Side-chain changes in a minibinder against an Asgard SpoVT-AbrB domain-containing protein

The binder covered a surface of helices, neighboring β-strands and connecting loops on its target, a SpoVT-AbrB domain-containing protein from the Asgard group. A minibinder of 72 residues, it met this surface mainly through its first helix and second strand. All structures were modeled, and the effects on binding are estimates that have not been tested by experiment.

Target sequence: MTKGDMTQARVLKIEKGGRITLPEAFVDRIGQQYGLAILVVKDGNVKLYPVDSSTVMYLKLVIEKLSKSFLEELTMVFMEVGLEDILFTSGICQAADQCFYECYFTPKQLNVEVSNLKDRLQGITGVKEVLLNEVQTSG

Starting binder sequence: GLRIVKTIDVQLEVWTRLLDYIEENNLKVKEVTVIVKPVGEYIEAIARAKLISDDPNAEVVIIVRRPKIEEV

Predicted structure:
């Protein structure tokens, strides 16, 4: 067991402008220059996922049903366009035919243009709407 | 032969297991999150489903681990 395997806790000051400084030893250990921050406003917390790219895409699909067949079709599209590594994903149905699927990924994996990916996603059975944008980078 | 396992494969598996569990147990779900990442020789996916129930902490957690390289 290495020193870096143990869970640690720190009280960190949230400074003016929302700046937070992570412990240097932790940053050095993970070795990544960027982080995808998921701000879970409802719960008042943040999830931070180290990434090796300054660019991350957010995908939201509005779909009729979050089903096995939908996920299989989606996976086939992802494989076709070279998208094999997903950073984070979520989904929910709020009503019988009002569901969505979300994910975050680095676009450097893609072997097609982002607009082409969007077109392919719109072609998936049961997809009502596709939102595909770069995640905002805060200074 | 051998096959390289990708995060999208493990995502598909963990979502499928979660959806099966939800259906089998007639659960009402508020929100689902899935994290998929490499962990050593494995790819791990953790699905967390927050439930709509009398217990405000009710949650289903499903964990899938698959070797990065597997026999097919």
């Amino acid at each position: 067991m290495t020193k870096g395997d143990m869970t640690q806790a720190r009280v960190l000051k949230i400074e003016k402008g929302g700046r937070i400084t992570l412990p240097e030893a932790f940053v050095d250990r993970i070795g990544q220059q960027y982080g995808l921050a998921i701000l879970v406003v409802k719960d008042g917390n943040v999830k931070l996922y180290p990434v090796d790219s300054s660019t991350v895409m957010y995908l939201k699909l509005v779909i009729e049903k979050l089903s096995k067949s939908f996920l299989e079709e989606l996976t086939m599209v992802f494989m076709e366009v070279g998208l094999e590594d997903i950073l984070f994903t979520s989904g929910i149905c709020q009503a019988a035919d009002q569901c969505f699927y979300e994910c975050y990924f680095t676009p450097k994996q893609l072997n097609v243009e982002v607009s082409n990916l969007k077109d392919r996603l719109q072609g998936i059975t049961g997809v009502k709407e596709v939102l595909l944008n770069e995640v905002q980078t805060s200074g | 032969g051998l096959r390289i396992v990708k995060t999208i494969d493990v995502q598909l598996e963990v979502w499928t297991r979660l959806l099966d569990y939800i259906e089998e147990n007639n659960l009402k779900v508020k929100e689902v999150t899935v994290i998929v990442k490499p962990v050593g020789e494995y790819i791990e996916a953790i699905a967390r489903a927050k439930l709509i129930s009398d217990d405000p902490n009710a949650e289903v957690v499903i964990i899938v681990r698959r070797p990065k390289i597997e026999e097919v």

Each round made one or two changes to the running best, initially the starting design, and compared the variant with it.

In round 1, K6Y+V29F was predicted to weaken binding. Binder Lys6, in the loop before the first helix, had formed a salt bridge with target Glu84, while binder Val29, in another loop, only grazed target Ile92 and Cys93. Tyrosine cannot supply that charge pair, but the variant could not be placed reliably on the target, so the cause remained uncertain. Neither change was kept.

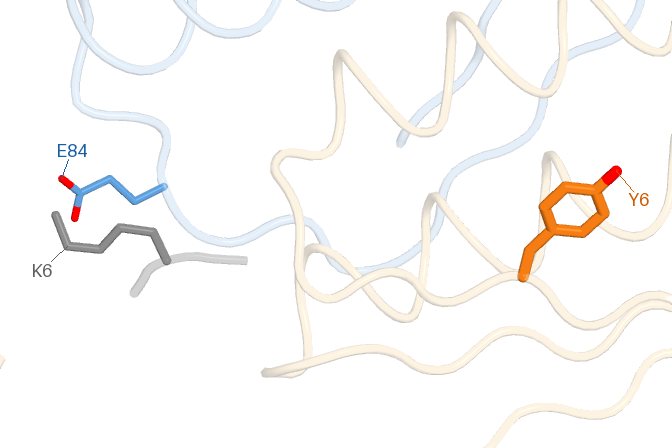
K6Y laid onto the earlier design's pose near target Glu84, with the old side chain in gray, the new one in orange and the target in blue. Each close-up shows one of several predicted models, with close polar atoms joined by dashes; the text counts only contacts that most of the models share.

Round 2, I35Q+K50R, left predicted binding about the same. In the second strand, glutamine lay against target Phe88 as isoleucine had. In the third strand, binder Lys50 had made no lasting contact, and arginine there came near the like charge of target Lys42. The starting design remained the running best.

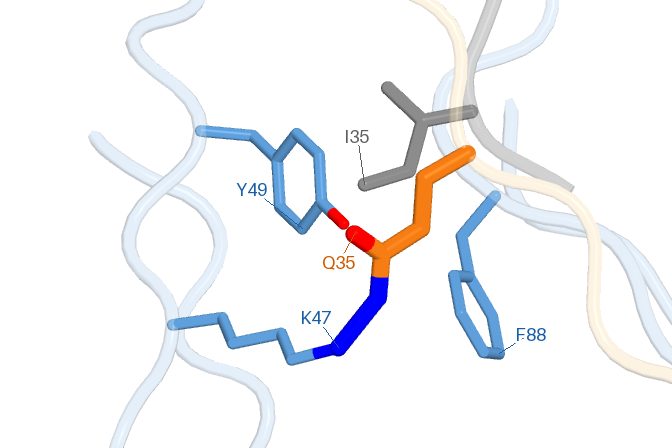
I35Q with target Lys47, Tyr49 and Phe88.

D20F, in round 3, was computed to be neutral and was not kept. Asp20 in the binder's first helix had paired with target Lys68, whereas phenylalanine found no stable partner. A backbone hydrogen bond between binder Thr7 and target Glu84 also disappeared. The salt bridge therefore seemed to contribute little in this design.

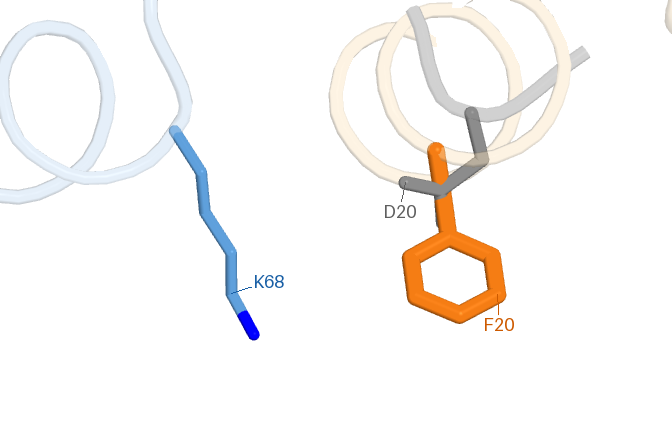
D20F with target Lys68.

Round 4 introduced L12K+K37E, which was predicted to strengthen binding. Binder Lys37, in the second strand, had lacked a steady partner, but glutamate formed a salt bridge with target Lys47 and both hydrogen-bonded to and rested against target Tyr49. In the helix, binder Leu12 had contacted target Leu71 and Glu72, whereas lysine only brushed target Thr75. Backbone hydrogen bonds from binder Val32 and Val34 to target Gly91 and Thr89, respectively, were lost. Matching an acid to the target's lysine was a plausible source of the gain, although this round did not separate the changes. Both were carried forward.

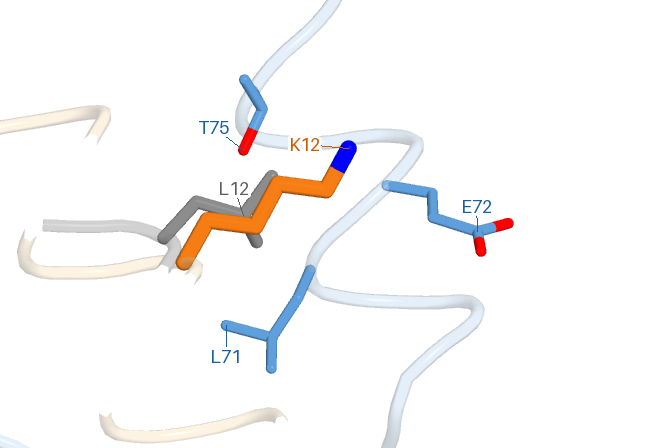
L12K with target Leu71, Glu72 and Thr75.

In round 5, K6H made no clear difference to predicted binding. Binder Lys6 now lay against target Glu84 and formed a salt bridge with target Asp85. Histidine touched both acids and hydrogen-bonded to Asp85, so one polar interaction may have stood in for another. Lysine was retained.

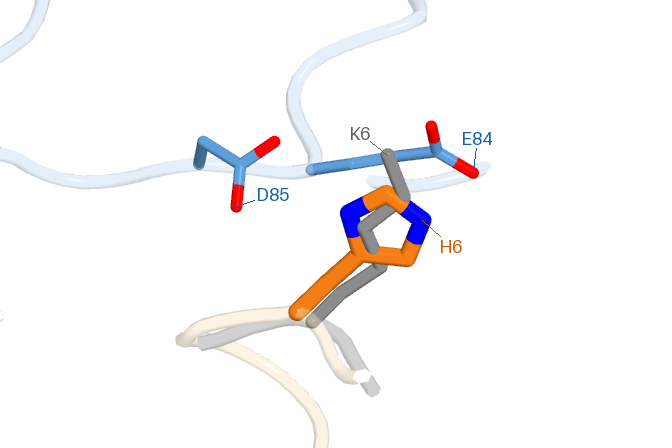
K6H with target Glu84 and Asp85.

The round 6 change, E37L, was computed to be unfavorable. Leucine preserved the contact with the ring of target Tyr49, but could neither hydrogen-bond to it nor pair with target Lys47. This single change suggested that the carboxylate of binder Glu37 mattered beyond simply filling space, and glutamate stayed.

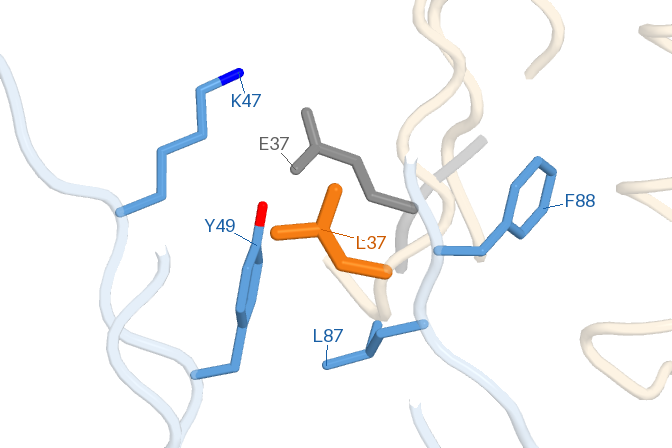
E37L with target Lys47, Tyr49, Leu87 and Phe88.

Round 7 tested T7N, which was predicted to weaken binding. At the start of the binder's helix, Thr7 had hydrogen-bonded to the backbone of target Glu84 and Ile86 and nestled against Ile86. Asparagine only skimmed this loop, and binder Lys6 lost its salt bridge with target Asp85. Polarity alone was apparently insufficient without a shape that fitted the site. The change was dropped.

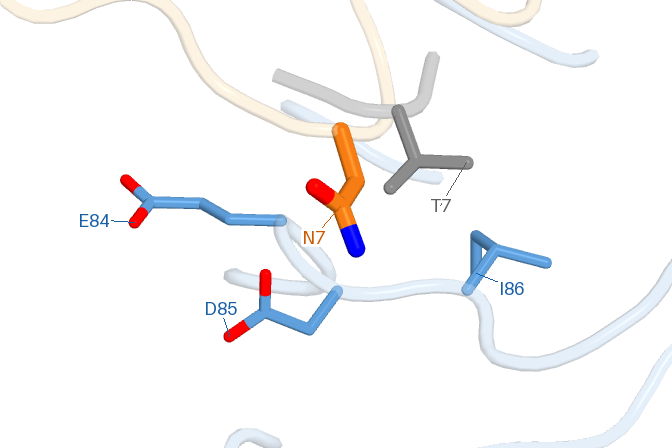
T7N with target Glu84, Asp85 and Ile86.

In round 8, V32I+V34W was computed to be favorable and became the running best. The valines, both in the binder's second strand, had engaged target Cys93 and Gly91 through backbone hydrogen bonds, which persisted. Binder Ile32 now also reached target Leu66, and Trp34 spread across target Ser90, Gly91, Ile92, Cys93 and Tyr101. Binder Trp15 meanwhile left target Gly91 and gained Phe70 and Leu74. The larger side chains probably buried more nonpolar surface, with the target's glycine leaving room for a broad ring.

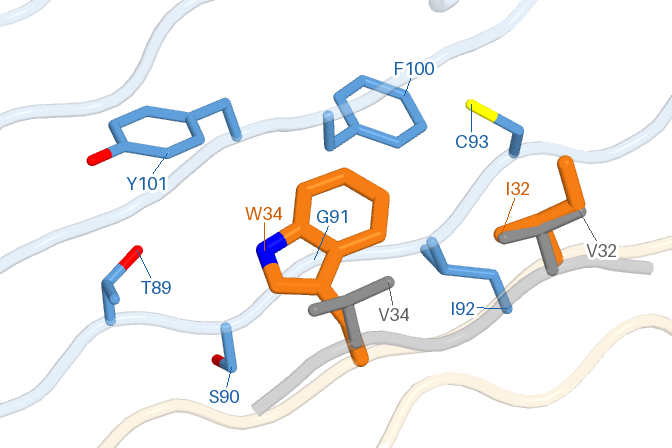
V32I+V34W with target Thr89 through Cys93, Phe100 and Tyr101.

W15L followed in round 9 and was predicted to strengthen binding. From the binder's helix, Trp15 had contacted target Leu66, Phe70, Leu71, Leu74 and Tyr101, of which leucine kept Leu66 and Leu71. Binder Lys12 gained a salt bridge with target Glu72, while binder Lys6 and Glu23 lost theirs with target Asp85 and Lys68. The contacts alone did not explain the gain, though a smaller hydrophobic residue may have fitted more easily with binder Trp34 present. Leucine was carried forward.

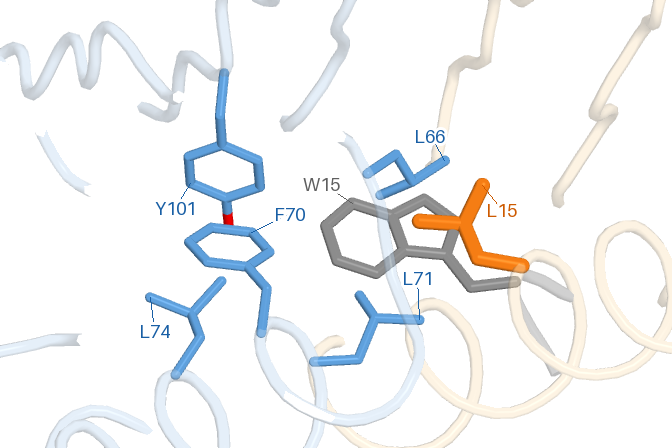
W15L with target Leu66, Phe70, Leu71, Leu74 and Tyr101.

Round 10, I8P, was computed to be favorable and was adopted. Binder Ile8 had rested on target Phe78 and Ile86, whereas proline sat against target Phe78, Met79 and Glu84. Binder Lys6 also reached target Met79, and binder Thr7 gained a hydrogen bond to the backbone of target Glu84. Proline is often well accommodated in the first turn of a helix, and its rigid, nonpolar ring may have settled this segment against the target.

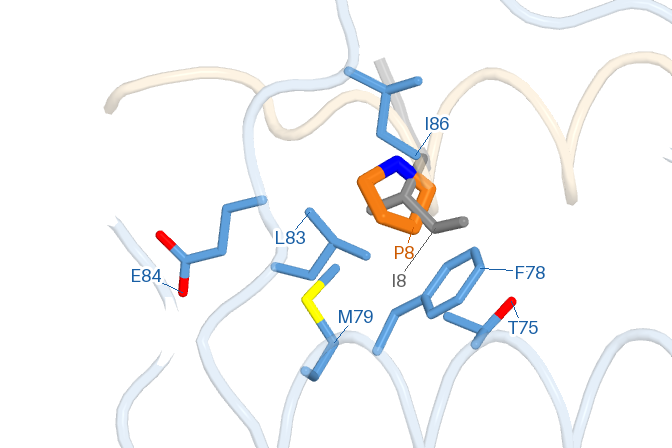
I8P with target Thr75, Phe78, Met79, Leu83, Glu84 and Ile86.

In round 11, K30R left predicted binding essentially unchanged and was set aside. Either residue, at the start of the binder's second strand, formed a backbone hydrogen bond with target Ala95, an interaction needing no particular side chain. Nearby binder residues gained contact with Ala95, while binder Glu31 lost its hold on target Gln94.

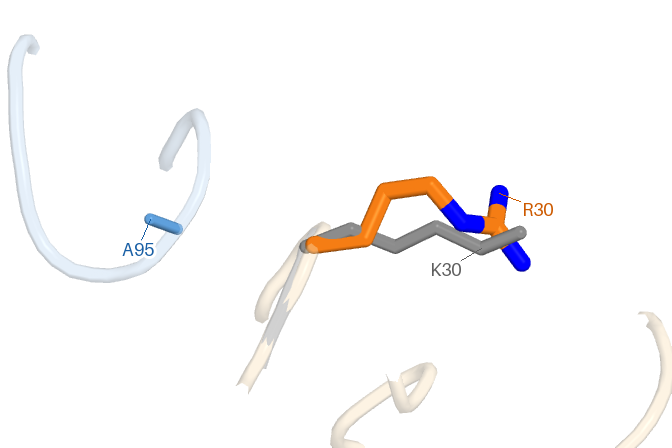
K30R with target Ala95.

P8T+L15M, in round 12, was predicted to weaken binding greatly. Binder Thr8 touched target Phe78 and Ile86, as isoleucine once had, and gave up proline's contacts with target Met79 and Glu84. Binder Lys6 also lost Met79. Binder Met15 met the same target residues as leucine, Leu66 and Leu71. The contacts pointed toward the loss of proline, but a cost from the more flexible methionine could not be excluded. Both changes were discarded.

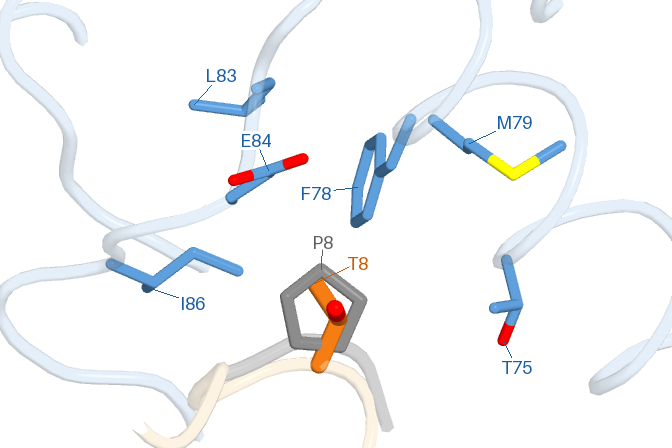
P8T with target Thr75, Phe78, Met79, Leu83, Glu84 and Ile86.

Round 13 examined T33N, which was computed to be neutral. Asparagine lay against target Ile92 just as threonine had, suggesting that this position in the binder's second strand did not require a branched β-carbon. The running best kept threonine.

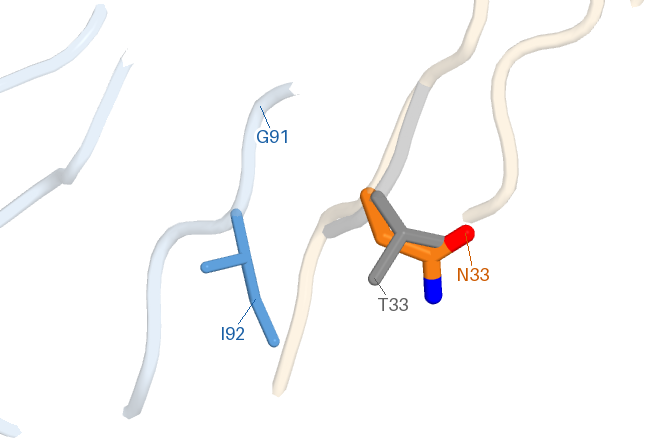
T33N with target Gly91 and Ile92.

In round 14, the reversal I32V had little effect on predicted binding. Valine maintained the backbone hydrogen bond with target Cys93 but no longer reached target Leu66. That contact thus appeared dispensable, implying that binder Trp34 had supplied most of the gain in round 8. Isoleucine nevertheless remained in place.

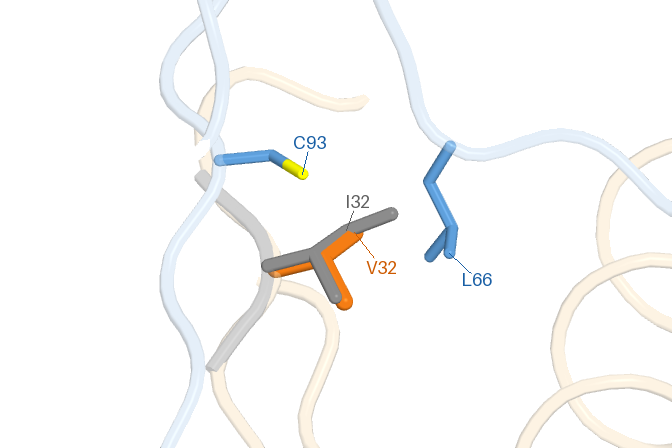
I32V with target Leu66 and Cys93.

With T33V in round 15, predicted binding stayed about level. Valine, similar to threonine in shape but lacking its hydroxyl, kept the contact with target Ile92. Binder Val29 and Ile32 gained contacts around target Ala95, while binder Glu31 lost target Gln94 and binder Trp34 lost target Ile92. These shifts may have offset one another, and the change was not kept.

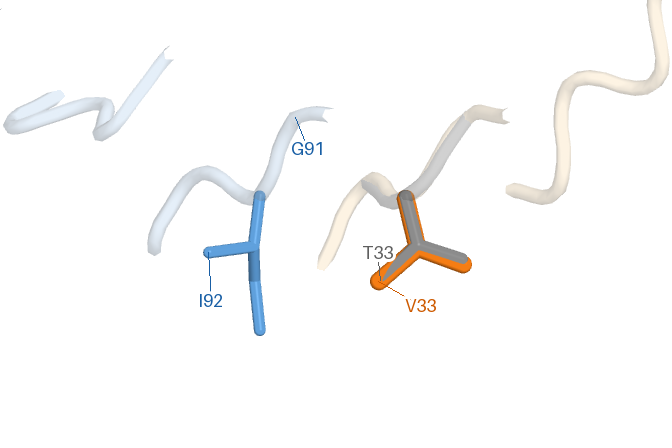
T33V with target Gly91 and Ile92.

Round 16, L19I+E31D, was computed to be neither favorable nor unfavorable. In the binder's helix, Ile19 retained leucine's contacts with target Leu66 and Ser67 and added Lys68. In the strand, the shorter Asp31 lost glutamate's close contact with target Ile92 and Gln94, including the hydrogen bond to Gln94. The effects were either small or compensating, and the running best stood.

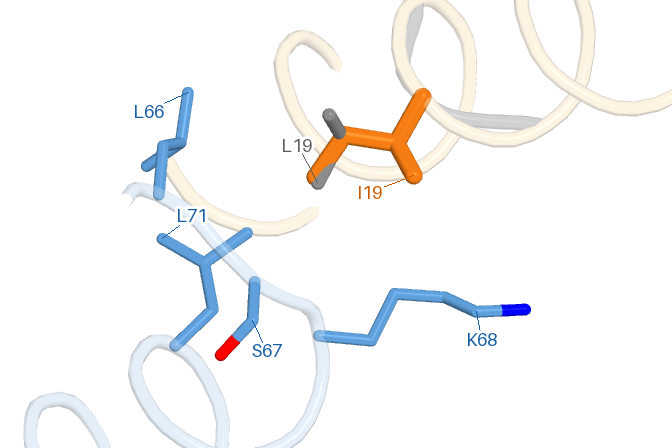
L19I with target Leu66, Ser67, Lys68 and Leu71.

In round 17, K6H+T7Y produced no clear shift in predicted binding. Binder His6 stayed against target Met79 but lost lysine's salt bridge with target Glu84. Binder Tyr7 preserved the backbone pairing with target Glu84 and the contact with Ile86, and traded threonine's other hydrogen bonds for bonds to target Thr89. Unlike asparagine, tyrosine remained closely engaged, which may explain why it was tolerated. Neither change was adopted.

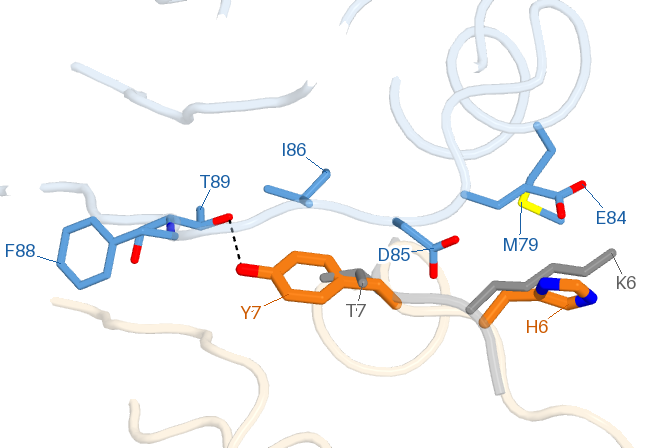
K6H+T7Y with target Met79, Glu84, Asp85, Ile86, Phe88 and Thr89.

D9S+V36L, in round 18, was computed to be neutral and was not retained. In the binder's helix, Ser9 made only glancing contact with target Met79, against which aspartate had rested. In the strand, binder Leu36 reproduced valine's backbone hydrogen bond and packing with target Thr89. Gains elsewhere, including a hydrogen bond from binder Gln11 to that threonine, brought no evident net benefit.

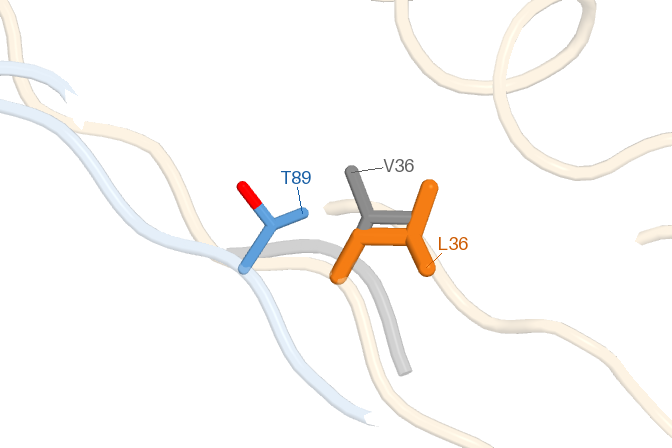
V36L with target Thr89.

Round 19 tested T33Y, which left predicted binding much as it was. Tyrosine only grazed target Gly91 and Ile92, whereas threonine had sat against Ile92. Together with the asparagine and valine variants, this suggested that the side chain at binder position 33 contributed little. Threonine was retained.

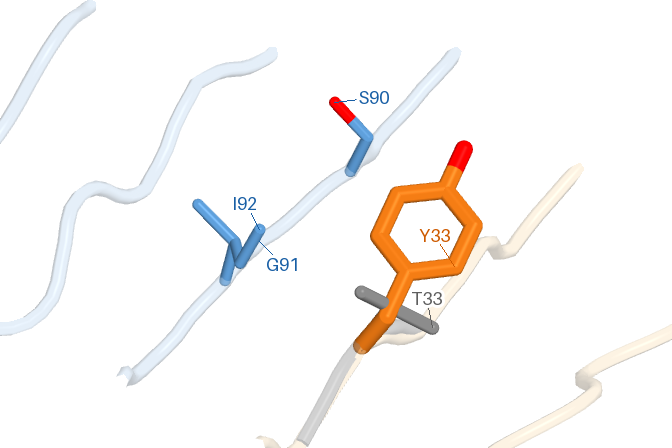
T33Y with target Ser90, Gly91 and Ile92.

The best design overall was the variant from round 10, carrying I8P+L12K+W15L+V32I+V34W+K37E. It was predicted to bind far more strongly than the starting design, and its interface was modeled with confidence.

Final binder sequence: GLRIVKTPDVQKEVLTRLLDYIEENNLKVKEITWIVEPVGEYIEAIARAKLISDDPNAEVVIIVRRPKIEEV

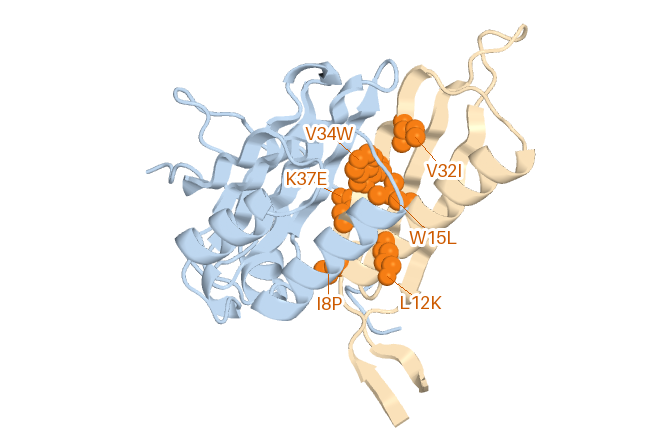
The final complex, with the target in pale blue, the binder in pale orange and the side chains that differ from the start as orange spheres.

Taken together, the predictions favored a binder that laid a helix against the target's helical surface and paired a strand with its backbone, through binder positions 30, 32, 34 and 36 opposite target Ala95, Cys93, Gly91 and Thr89. Along that strand, they favored a large aromatic residue at position 34, covering target Gly91 and Tyr101, and an acid at position 37, facing target Lys47 and Tyr49. In the helix, they favored proline at position 8 against target Phe78 and Met79 and, with binder Trp34 present, leucine over tryptophan at position 15 against target Leu66 and Leu71. Binder position 7 appeared to need a residue that both packed and hydrogen-bonded near target Ile86, as threonine and tyrosine did. Binder Lys12 complemented target Glu72, although its contribution was never isolated.

The predictions disfavored asparagine at binder position 7, leucine in place of the acid at position 37, K6Y+V29F and, most strongly, P8T+L15M. They were largely indifferent to the substitutions tried at binder positions 9, 19, 20, 30, 31, 33, 35, 36 and 50, and to valine or isoleucine at position 32, which left these as the likeliest places to accept a different side chain.